Binder mutations against a bacterial aminoglycoside phosphotransferase domain-containing protein

The target is an aminoglycoside phosphotransferase domain-containing protein from bacteria.

Target sequence: MIPDAWSALRGLSIRPAADAGLINTTLVAGDPPRFVVQRVHPVFAPEVHHDIEAITAHLATRGLTTPRLVRADDGALWARDESGGVWRVMDFIPGRTLHRVSSPALAREAAAFVARFHDALDDLTHDYRHIRPGAHDTPLHMERLRDIAFTDTPAPEGPPARDGAPAPDDARALAEAILDAWRTWHGRLDLPPRHCHGDLKISNLRFTEDDRALCLLDLDTLASYPLDVELGDAFRSWCNPTGEDVTDTQFDVPIFAAAVAGYTAVRPFTAEEREALGGAAERIALELAARFCRDAFDDRYFGWDPTRFPSRVAHNLHRARGQLSLALSARRQRPLLERALLEHPRR

Starting minibinder sequence: DEEEDEEEERLMAAIEARLAMSDLLFKEDFDDDDARRLVRAYKEFGFSAEDLEQLYNKIMDALDRFLDDEERRRMDDALDLAEALWR

Here is the predicted structure of the unmutated complex.
Amino acid sequence: MIPDAWSALRGLSIRPAADAGLINTTLVAGDPPRFVVQRVHPVFAPEVHHDIEAITAHLATRGLTTPRLVRADDGALWARDESGGVWRVMDFIPGRTLHRVSSPALAREAAAFVARFHDALDDLTHDYRHIRPGAHDTPLHMERLRDIAFTDTPAPEGPPARDGAPAPDDARALAEAILDAWRTWHGRLDLPPRHCHGDLKISNLRFTEDDRALCLLDLDTLASYPLDVELGDAFRSWCNPTGEDVTDTQFDVPIFAAAVAGYTAVRPFTAEEREALGGAAERIALELAARFCRDAFDDRYFGWDPTRFPSRVAHNLHRARGQLSLALSARRQRPLLERALLEHPRR
Amino acid sequence: DEEEDEEEERLMAAIEARLAMSDLLFKEDFDDDDARRLVRAYKEFGFSAEDLEQLYNKIMDALDRFLDDEERRRMDDALDLAEALWR
């Protein structure tokens, strides 16, 4: 199963990682742990390892802890098994994983670390090898929702026959609400790209036992993105106290303000960045609402929980309503978000 | 010890089931033989068709942000074929 490409693994016990994610298959080598061994999901091209190596090598010169790739005996960053599956080995980093941003202090600590990560990469020149175009392209996702929900254009072949359940009138009403919220959204979409982690949920930070941020994990999403995409998605996640699967949510302004304070203590925002960030979490929440809502009109499936919902469509409309509720809460509180951004312009 | 060996076999079966899903469903030319291989792997390790669908649903949620529309349709079609061949 694991290719015999790392002599450092010989003689070590190898076992599944506790609390491992669903995408990559993660094993731990050594007792006590010494290495993380992963089978990389095919959604990530092997070229991602060149991006990981470039970023982590640069971060190391700036004194940041990273999950460094352990080169195979032949010097490669990854190895293939007999079936062509891609494997990698990384140093094990001790510590804790947290699943909620439970306090302003934690938000401040996490955001300060993210700012150190961003700041350390400002002088790196790197051409990313693993690229996923269209990620967080909010206008595109809104156009796709509009087309599938309201455009009845006969195609020569037509769409395939739908599964037996019709798109409910509630789904079309929800699509109208999402698109109206987008039409009336205001903010900037023109920040220049920069080096980003690409998936800043709190569970991708490793913490010490005393809740100091230690490193960012899950570097498969490294990319060049505008800062408002990166931080908008982080704030959407961190400032949602009830999780993505709840339909009556309130954007947590104290968490947002603490995150801004923590970030700007390390890396101040430009005026353009402040203008973009006031609406960024709302924008990303609206985008996600549109993606879940679009599922109601398409024969394709998101995953869903059949123990809780009668259909995939019902579960994903539930998710869409939750993201719309979060977005509208952020909108109603927009003046507070903008005040927090202005209170920390220069220190 | 037979109990330790049985626990280790179950753990390895769960790993193999996840690998089979990730590897086979991402093939560009997923065909009947791939579907039979997927079904055989799940049956050999004592999983049901419902187990296959539940794991698929969880993985698709995790992959949501990484898949374009064509990739998603291909994987949904692959699951449909595997479920049709389960009998």

All structures here are modeled, so every effect on binding is a prediction rather than a measurement.

Problem 1. In the binder's first helix, R18 hydrogen-bonds to the target's G21 backbone, and L19 touches target M1, T25 and R39. In its third helix, D64 forms a salt bridge with target R291. What do R18K, L19I and D64S do together?

Solution. The combination is computed to be favorable and becomes the best design so far. K18 hydrogen-bonds to the target backbone at G21, L22 and N24, while I19 trades target M1 for W87. S64 gives up the salt bridge but keeps a backbone hydrogen bond to R291 and adds contact with target Y301. The extra hydrogen bonds and aromatic contacts may outweigh the lost charge pair, though no mutation is tested alone.

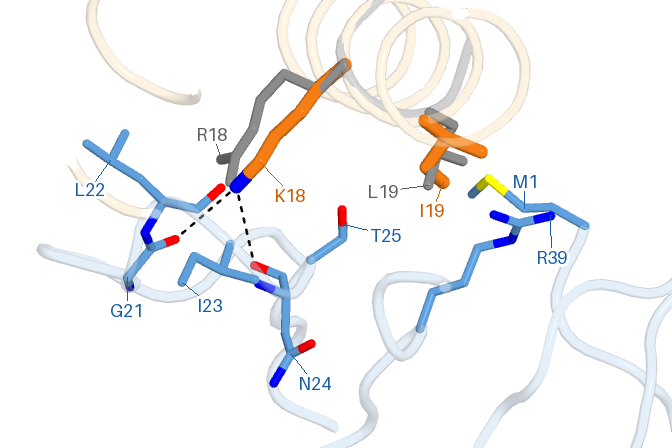
R18K and L19I near target G21, L22, N24, T25 and R39, with old side chains gray, new ones orange and target residues blue. In every panel, a dashed line is a polar contact in that particular model; the text goes by what most predictions agree on, which may be fewer bonds.

Problem 2. Binder E8, in the first helix, has no steady target contact, and R72, in the fourth, rests against target Y301. How do E8L and R72A affect the best design so far?

Solution. This pair is computed to be favorable and is carried forward. L8 lies against target R15, A72 still reaches Y301, and binder N57 and D76 gain bonds to target W304 and R312, respectively. Leucine may suit the nonpolar stem of R15, and removing a positive charge may help near the target's arginines.

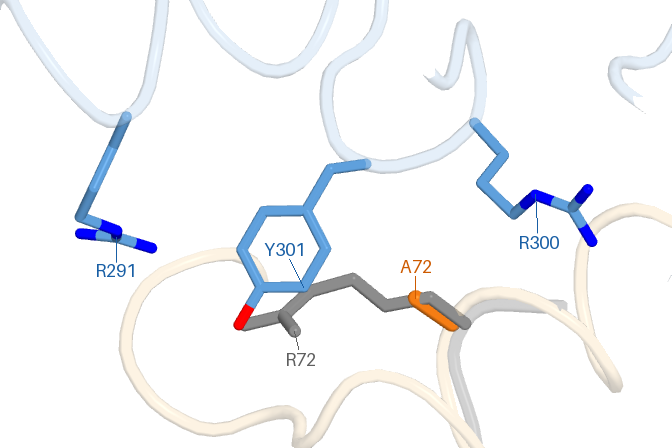
R72A beside target R291, R300 and Y301.

Problem 3. Along the binder's first helix, L11 touches target P16, and F26 covers target H41, P42 and V43. What follows from L11F and F26R?

Solution. The result is computed to be strongly unfavorable, so neither is kept. F11 still touches P16, but R26 retains only P42 from its patch and sits close to target R39. Lost packing and repulsion between positive charges are plausible causes.

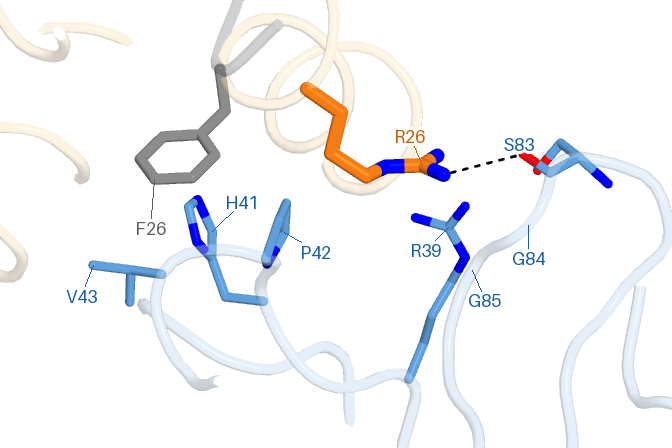
F26R with target R39, H41, P42 and V43.

Problem 4. In the binder's third helix, D61 bonds to the target's G303 backbone and R319, and A62 touches target I23. Fourth-helix D76 pairs with target R162 and R312. How do D61G, A62Y and D76G fare?

Solution. Computed to be strongly unfavorable, the set is dropped. Y62 adds contact with target L22, but the glycines lose the aspartates' salt bridges. That loss probably hurts, and glycine may also loosen both helices.

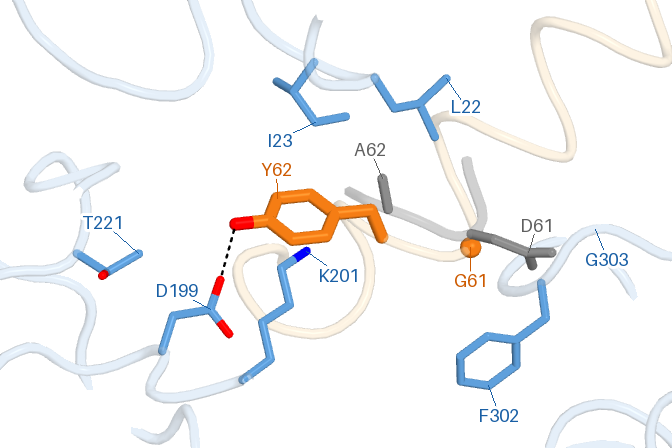
A62Y and D61G near target L22, I23, F302 and G303.

Problem 5. Binder L11 touches target P16, binder I15 meets target P16, T25 and L27, and binder D76 pairs with target R162 and R312. What is the effect of L11Q, I15A and D76E?

Solution. The mutations are computed to be favorable and join the best design so far. Q11 keeps P16, and E76 keeps the R312 salt bridge, though not the one to R162. A15 only grazes the target, while binder M12 gains contact with target R15 and L27. A smaller residue at 15 may let the helix settle differently against these strands, but the credit cannot be divided.

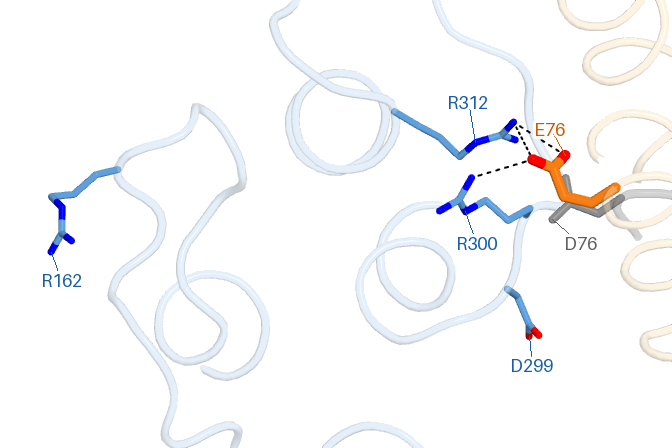
D76E among target R162, R300 and R312.

Problem 6. Binder A14 has no steady target contact. In the third helix, N57 touches target G303 and hydrogen-bonds to the W304 backbone, while K58 brushes target L22. What happens with A14L, N57H and K58Q?

Solution. This trial is computed to be unfavorable and is set aside. H57 touches G303 and W304 and hydrogen-bonds to the latter, L14 finds no partner, and Q58 still brushes L22. These contacts do not explain the decline.

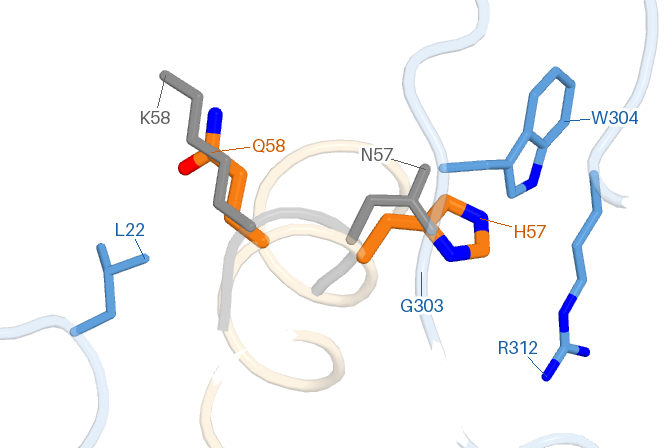
N57H and K58Q near target L22, G303 and W304.

Problem 7. Binder F26 covers target H41, P42 and V43, binder N57 meets target G303 and W304, and binder K58 grazes target L22. What if F26S accompanies N57H and K58Q?

Solution. The change is computed to be unfavorable and is not adopted. S26 reaches only P42, H57 touches G303 and W304 without a hydrogen bond, and Q58 remains peripheral. Serine seems too small for the patch, although the other two mutations also appear in the previous setback.

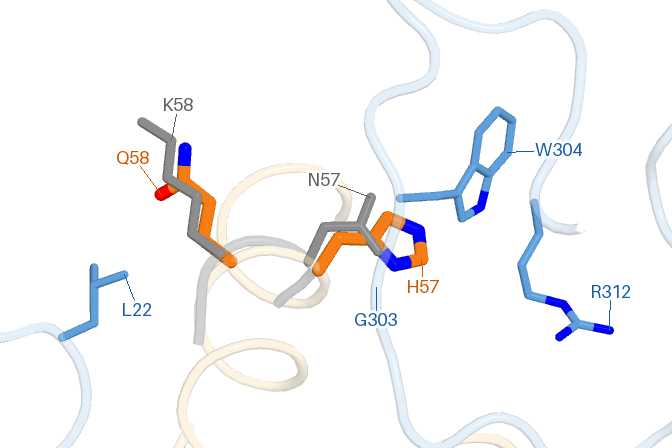
N57H and K58Q with target L22, G303, W304 and R312.

Problem 8. Binder A20, in the first helix, makes no lasting target contact, and N57 bonds to the target's W304 backbone. How do A20V and N57H compare with the best design so far?

Solution. They are computed to be about neutral, and the design stays as it is. V20 makes no contact either, and H57 hydrogen-bonds to W304. Histidine appears tolerated, which suggests that A14L or K58Q contributes to the decline in trial 6.

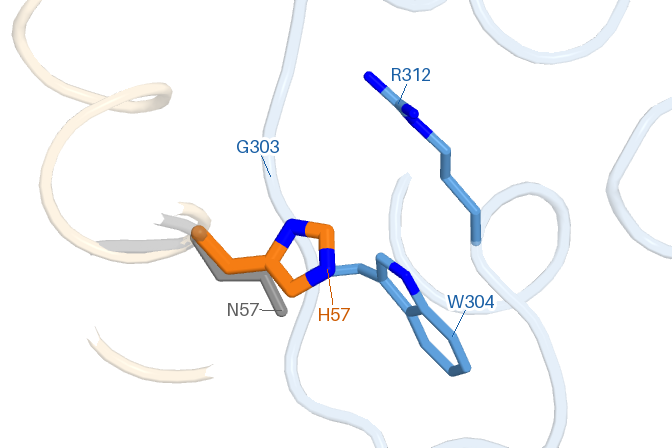
N57H beside target G303, W304 and R312.

Problem 9. Binder N57 meets target G303 and W304, binder A62 touches target I23, and fourth-helix R73 forms a salt bridge with target D298. What comes of N57H, A62G and R73E?

Solution. The net effect is computed to be roughly neutral, and nothing is carried forward. H57 adds contact with target R312, G62 only skims target L22 and I23, and E73 pairs with target R300. One salt bridge may simply substitute for the other.

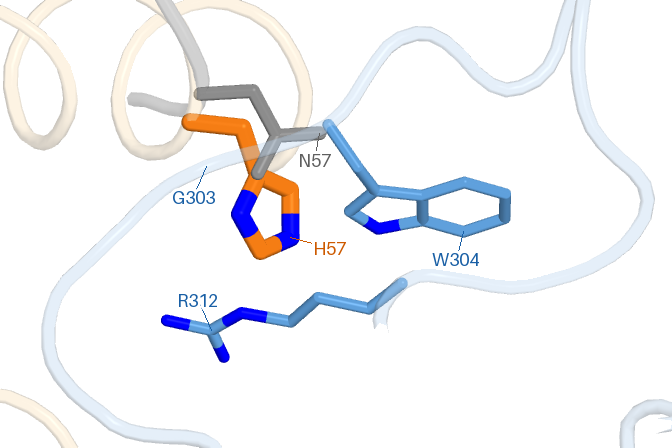
N57H with target G303, W304 and R312.

Problem 10. Binder M12 lies against target R15, P16 and L27, and binder K18 bonds to the target's L22 and N24 backbone. Binder F26 covers target H41, P42 and V43. What do M12Y, K18R and F26W do?

Solution. Together they are computed to be strongly unfavorable and are discarded. Y12 bonds to the target's I14 backbone but loses L27, R18 loses the hydrogen bonds, and W26 keeps the same partners. Binder E76 also loses its salt bridge to target R312. The larger side chains may shift the binder out of position.

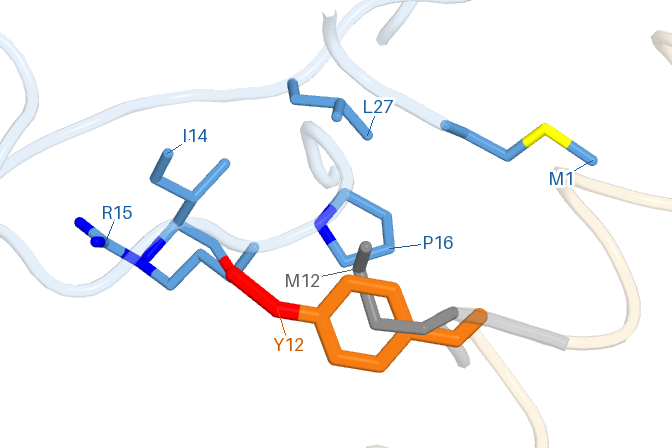
M12Y near target I14, R15, P16 and L27.

Problem 11. Binder S22 touches target H41, binder F26 covers target H41, P42 and V43, and binder D61 bonds to target G303 and R319. What is expected of S22K, F26V and D61V?

Solution. This variant is computed to be strongly unfavorable and is rejected. It cannot be placed reliably on the target, so its contacts are unknown. Disturbing the first and third helices together may remove too much support.

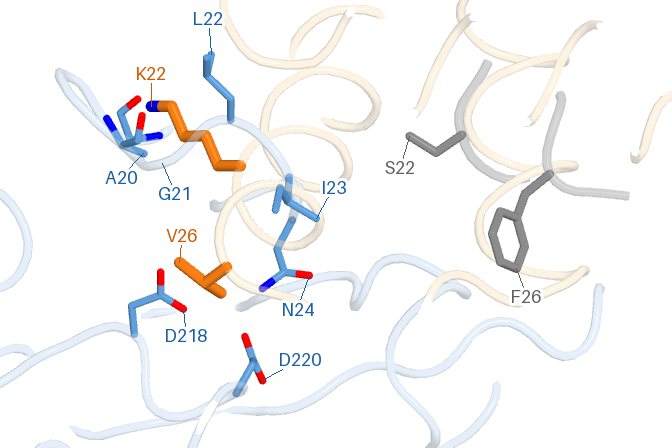
F26V and S22K, laid onto the earlier design's pose, with target G21, L22, I23, N24, D218 and D220.

Problem 12. Binder L8 and A72 touch target R15 and Y301, respectively, and binder D61 bonds to target G303 and R319. How does the design respond to L8A, D61Q and A72W?

Solution. The response is computed to be strongly unfavorable, so the earlier residues stay. A8 loses contact, Q61 only grazes target E244 and R319, and W72 leaves Y301 to brush target D295. Binder D69 also loses its hydrogen bonds to Y301. Neutral glutamine cannot replace a salt bridge, and tryptophan may be too bulky here.

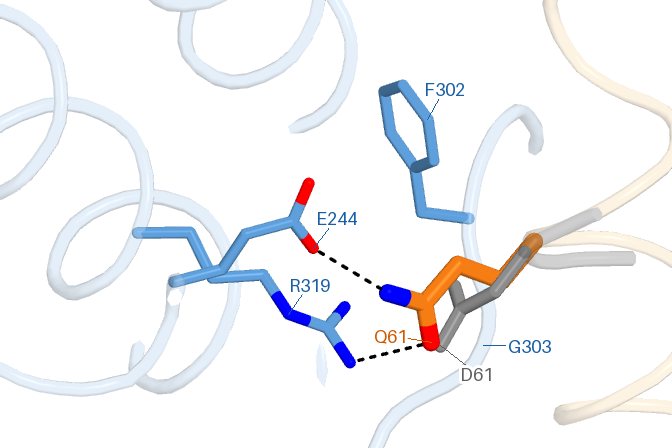
D61Q among target E244, F302, G303 and R319.

Problem 13. Binder A15 skims target T25 and L27, and binder I19 nestles against target T25, R39 and W87. Third-helix R65 bonds to the target's G198 backbone and pairs with its D199. What results from A15S, I19N and R65H?

Solution. The set is computed to be strongly unfavorable and is left behind. S15 stays marginal, N19 hydrogen-bonds to T25 but loses W87, and H65 exchanges both partners for a hydrogen bond to target R291. The new bonds probably fail to repay the lost nonpolar contact and salt bridge.

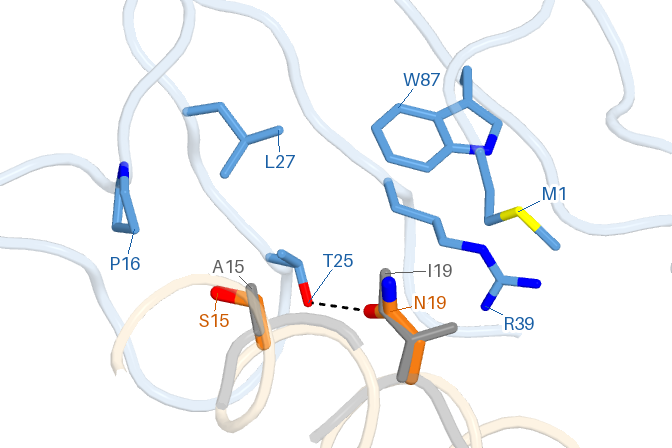
I19N and A15S near target P16, T25, L27, R39 and W87.

Problem 14. Binder D1, at the start of the chain, has no steady target contact, while R73 pairs with target D298. What do D1M and R73E change?

Solution. The pair is computed to be about neutral and is not retained. The new methionine finds no partner, and E73 touches target R300, this time without a salt bridge. As in trial 9, the link to D298 seems dispensable.

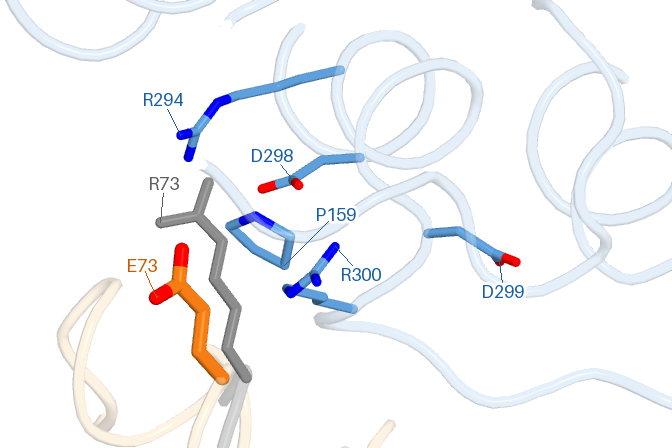
R73E beside target R294, D298 and R300.

Problem 15. In the binder's first helix, D23 forms a salt bridge with target R39. In its third, I59 grazes target L22 and A62 touches target I23. How do D23W, I59F and A62F fare?

Solution. They are computed to be strongly unfavorable, and none is kept. W23 spreads over target N24 and R39 through P42, and both phenylalanines touch I23. However, the salt bridge disappears, and binder L8, Q11 and M12 each lose contact with a target residue. The added bulk may pry the first helix away.

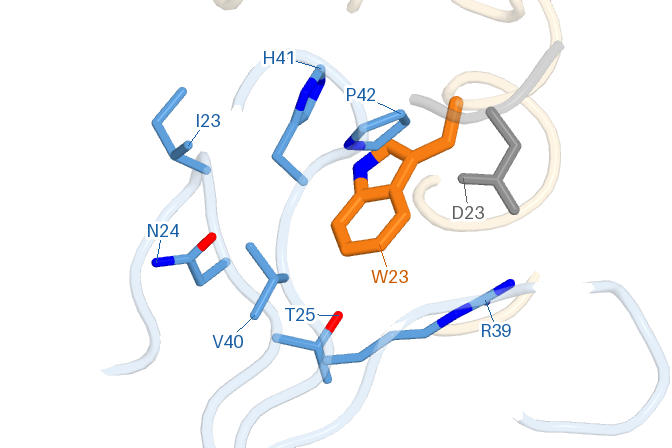
D23W with target N24, R39, V40, H41 and P42.

Problem 16. Binder M12 touches target R15, P16 and L27, and binder F26 covers target H41, P42 and V43. D68, in a binder loop, brushes target Y301. What is the effect of M12V, F26Y and D68N?

Solution. The combination is computed to be strongly unfavorable and is dropped. V12 and N68 make only glancing contacts, Y26 keeps the same partners, and binder K18 loses its bond to target N24. Valine may be too short to replace methionine, though a cost from the other mutations cannot be excluded.

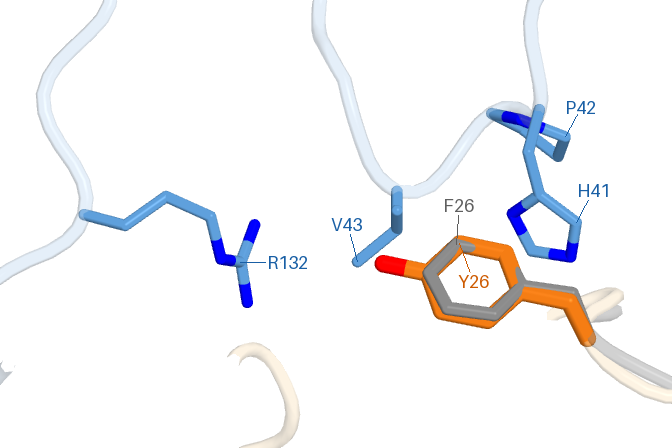
F26Y near target H41, P42, V43 and R132.

The best design overall comes from trial 5 and carries E8L, L11Q, I15A, R18K, L19I, D64S, R72A and D76E. Relative to the start, it is computed to be strongly favorable, and its interface is predicted with confidence.

Final sequence: DEEEDEELERQMAAAEAKIAMSDLLFKEDFDDDDARRLVRAYKEFGFSAEDLEQLYNKIMDALSRFLDDEEARRMEDALDLAEALWR

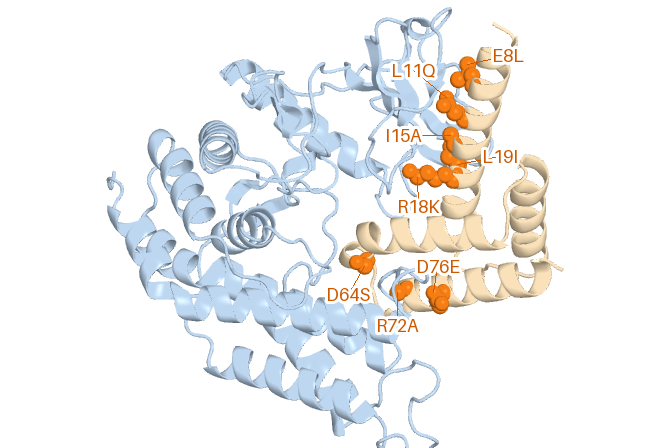
The whole final complex, with the target pale blue, the binder pale orange and side chains that differ from the start as orange spheres.

On the binder's first helix, the predictions favor nonpolar L8, M12 and I19 against the target's strands, with a small residue at 15. They also favor K18 for backbone hydrogen bonds, D23 opposite target R39, and F26 over target H41, P42 and V43. Every variant replacing F26 is computed to be unfavorable, though each carries other mutations.

On the third and fourth helices, the predictions favor acidic D61 and E76 opposite target R319 and R312, basic R65 opposite target D199, and small S64 and A72 beside target Y301. Binder L63 and F66 supply modeled nonpolar contacts around target I23, and binder D69 pairs with target R294, but none of these is tested by mutation. Binder positions 57 and 73 appear more tolerant. Judging from grouped mutations, the predictions argue against removing the charges at 23, 61 and 65, placing a positive charge near target R39, or adding several bulky aromatic residues just to gain contact.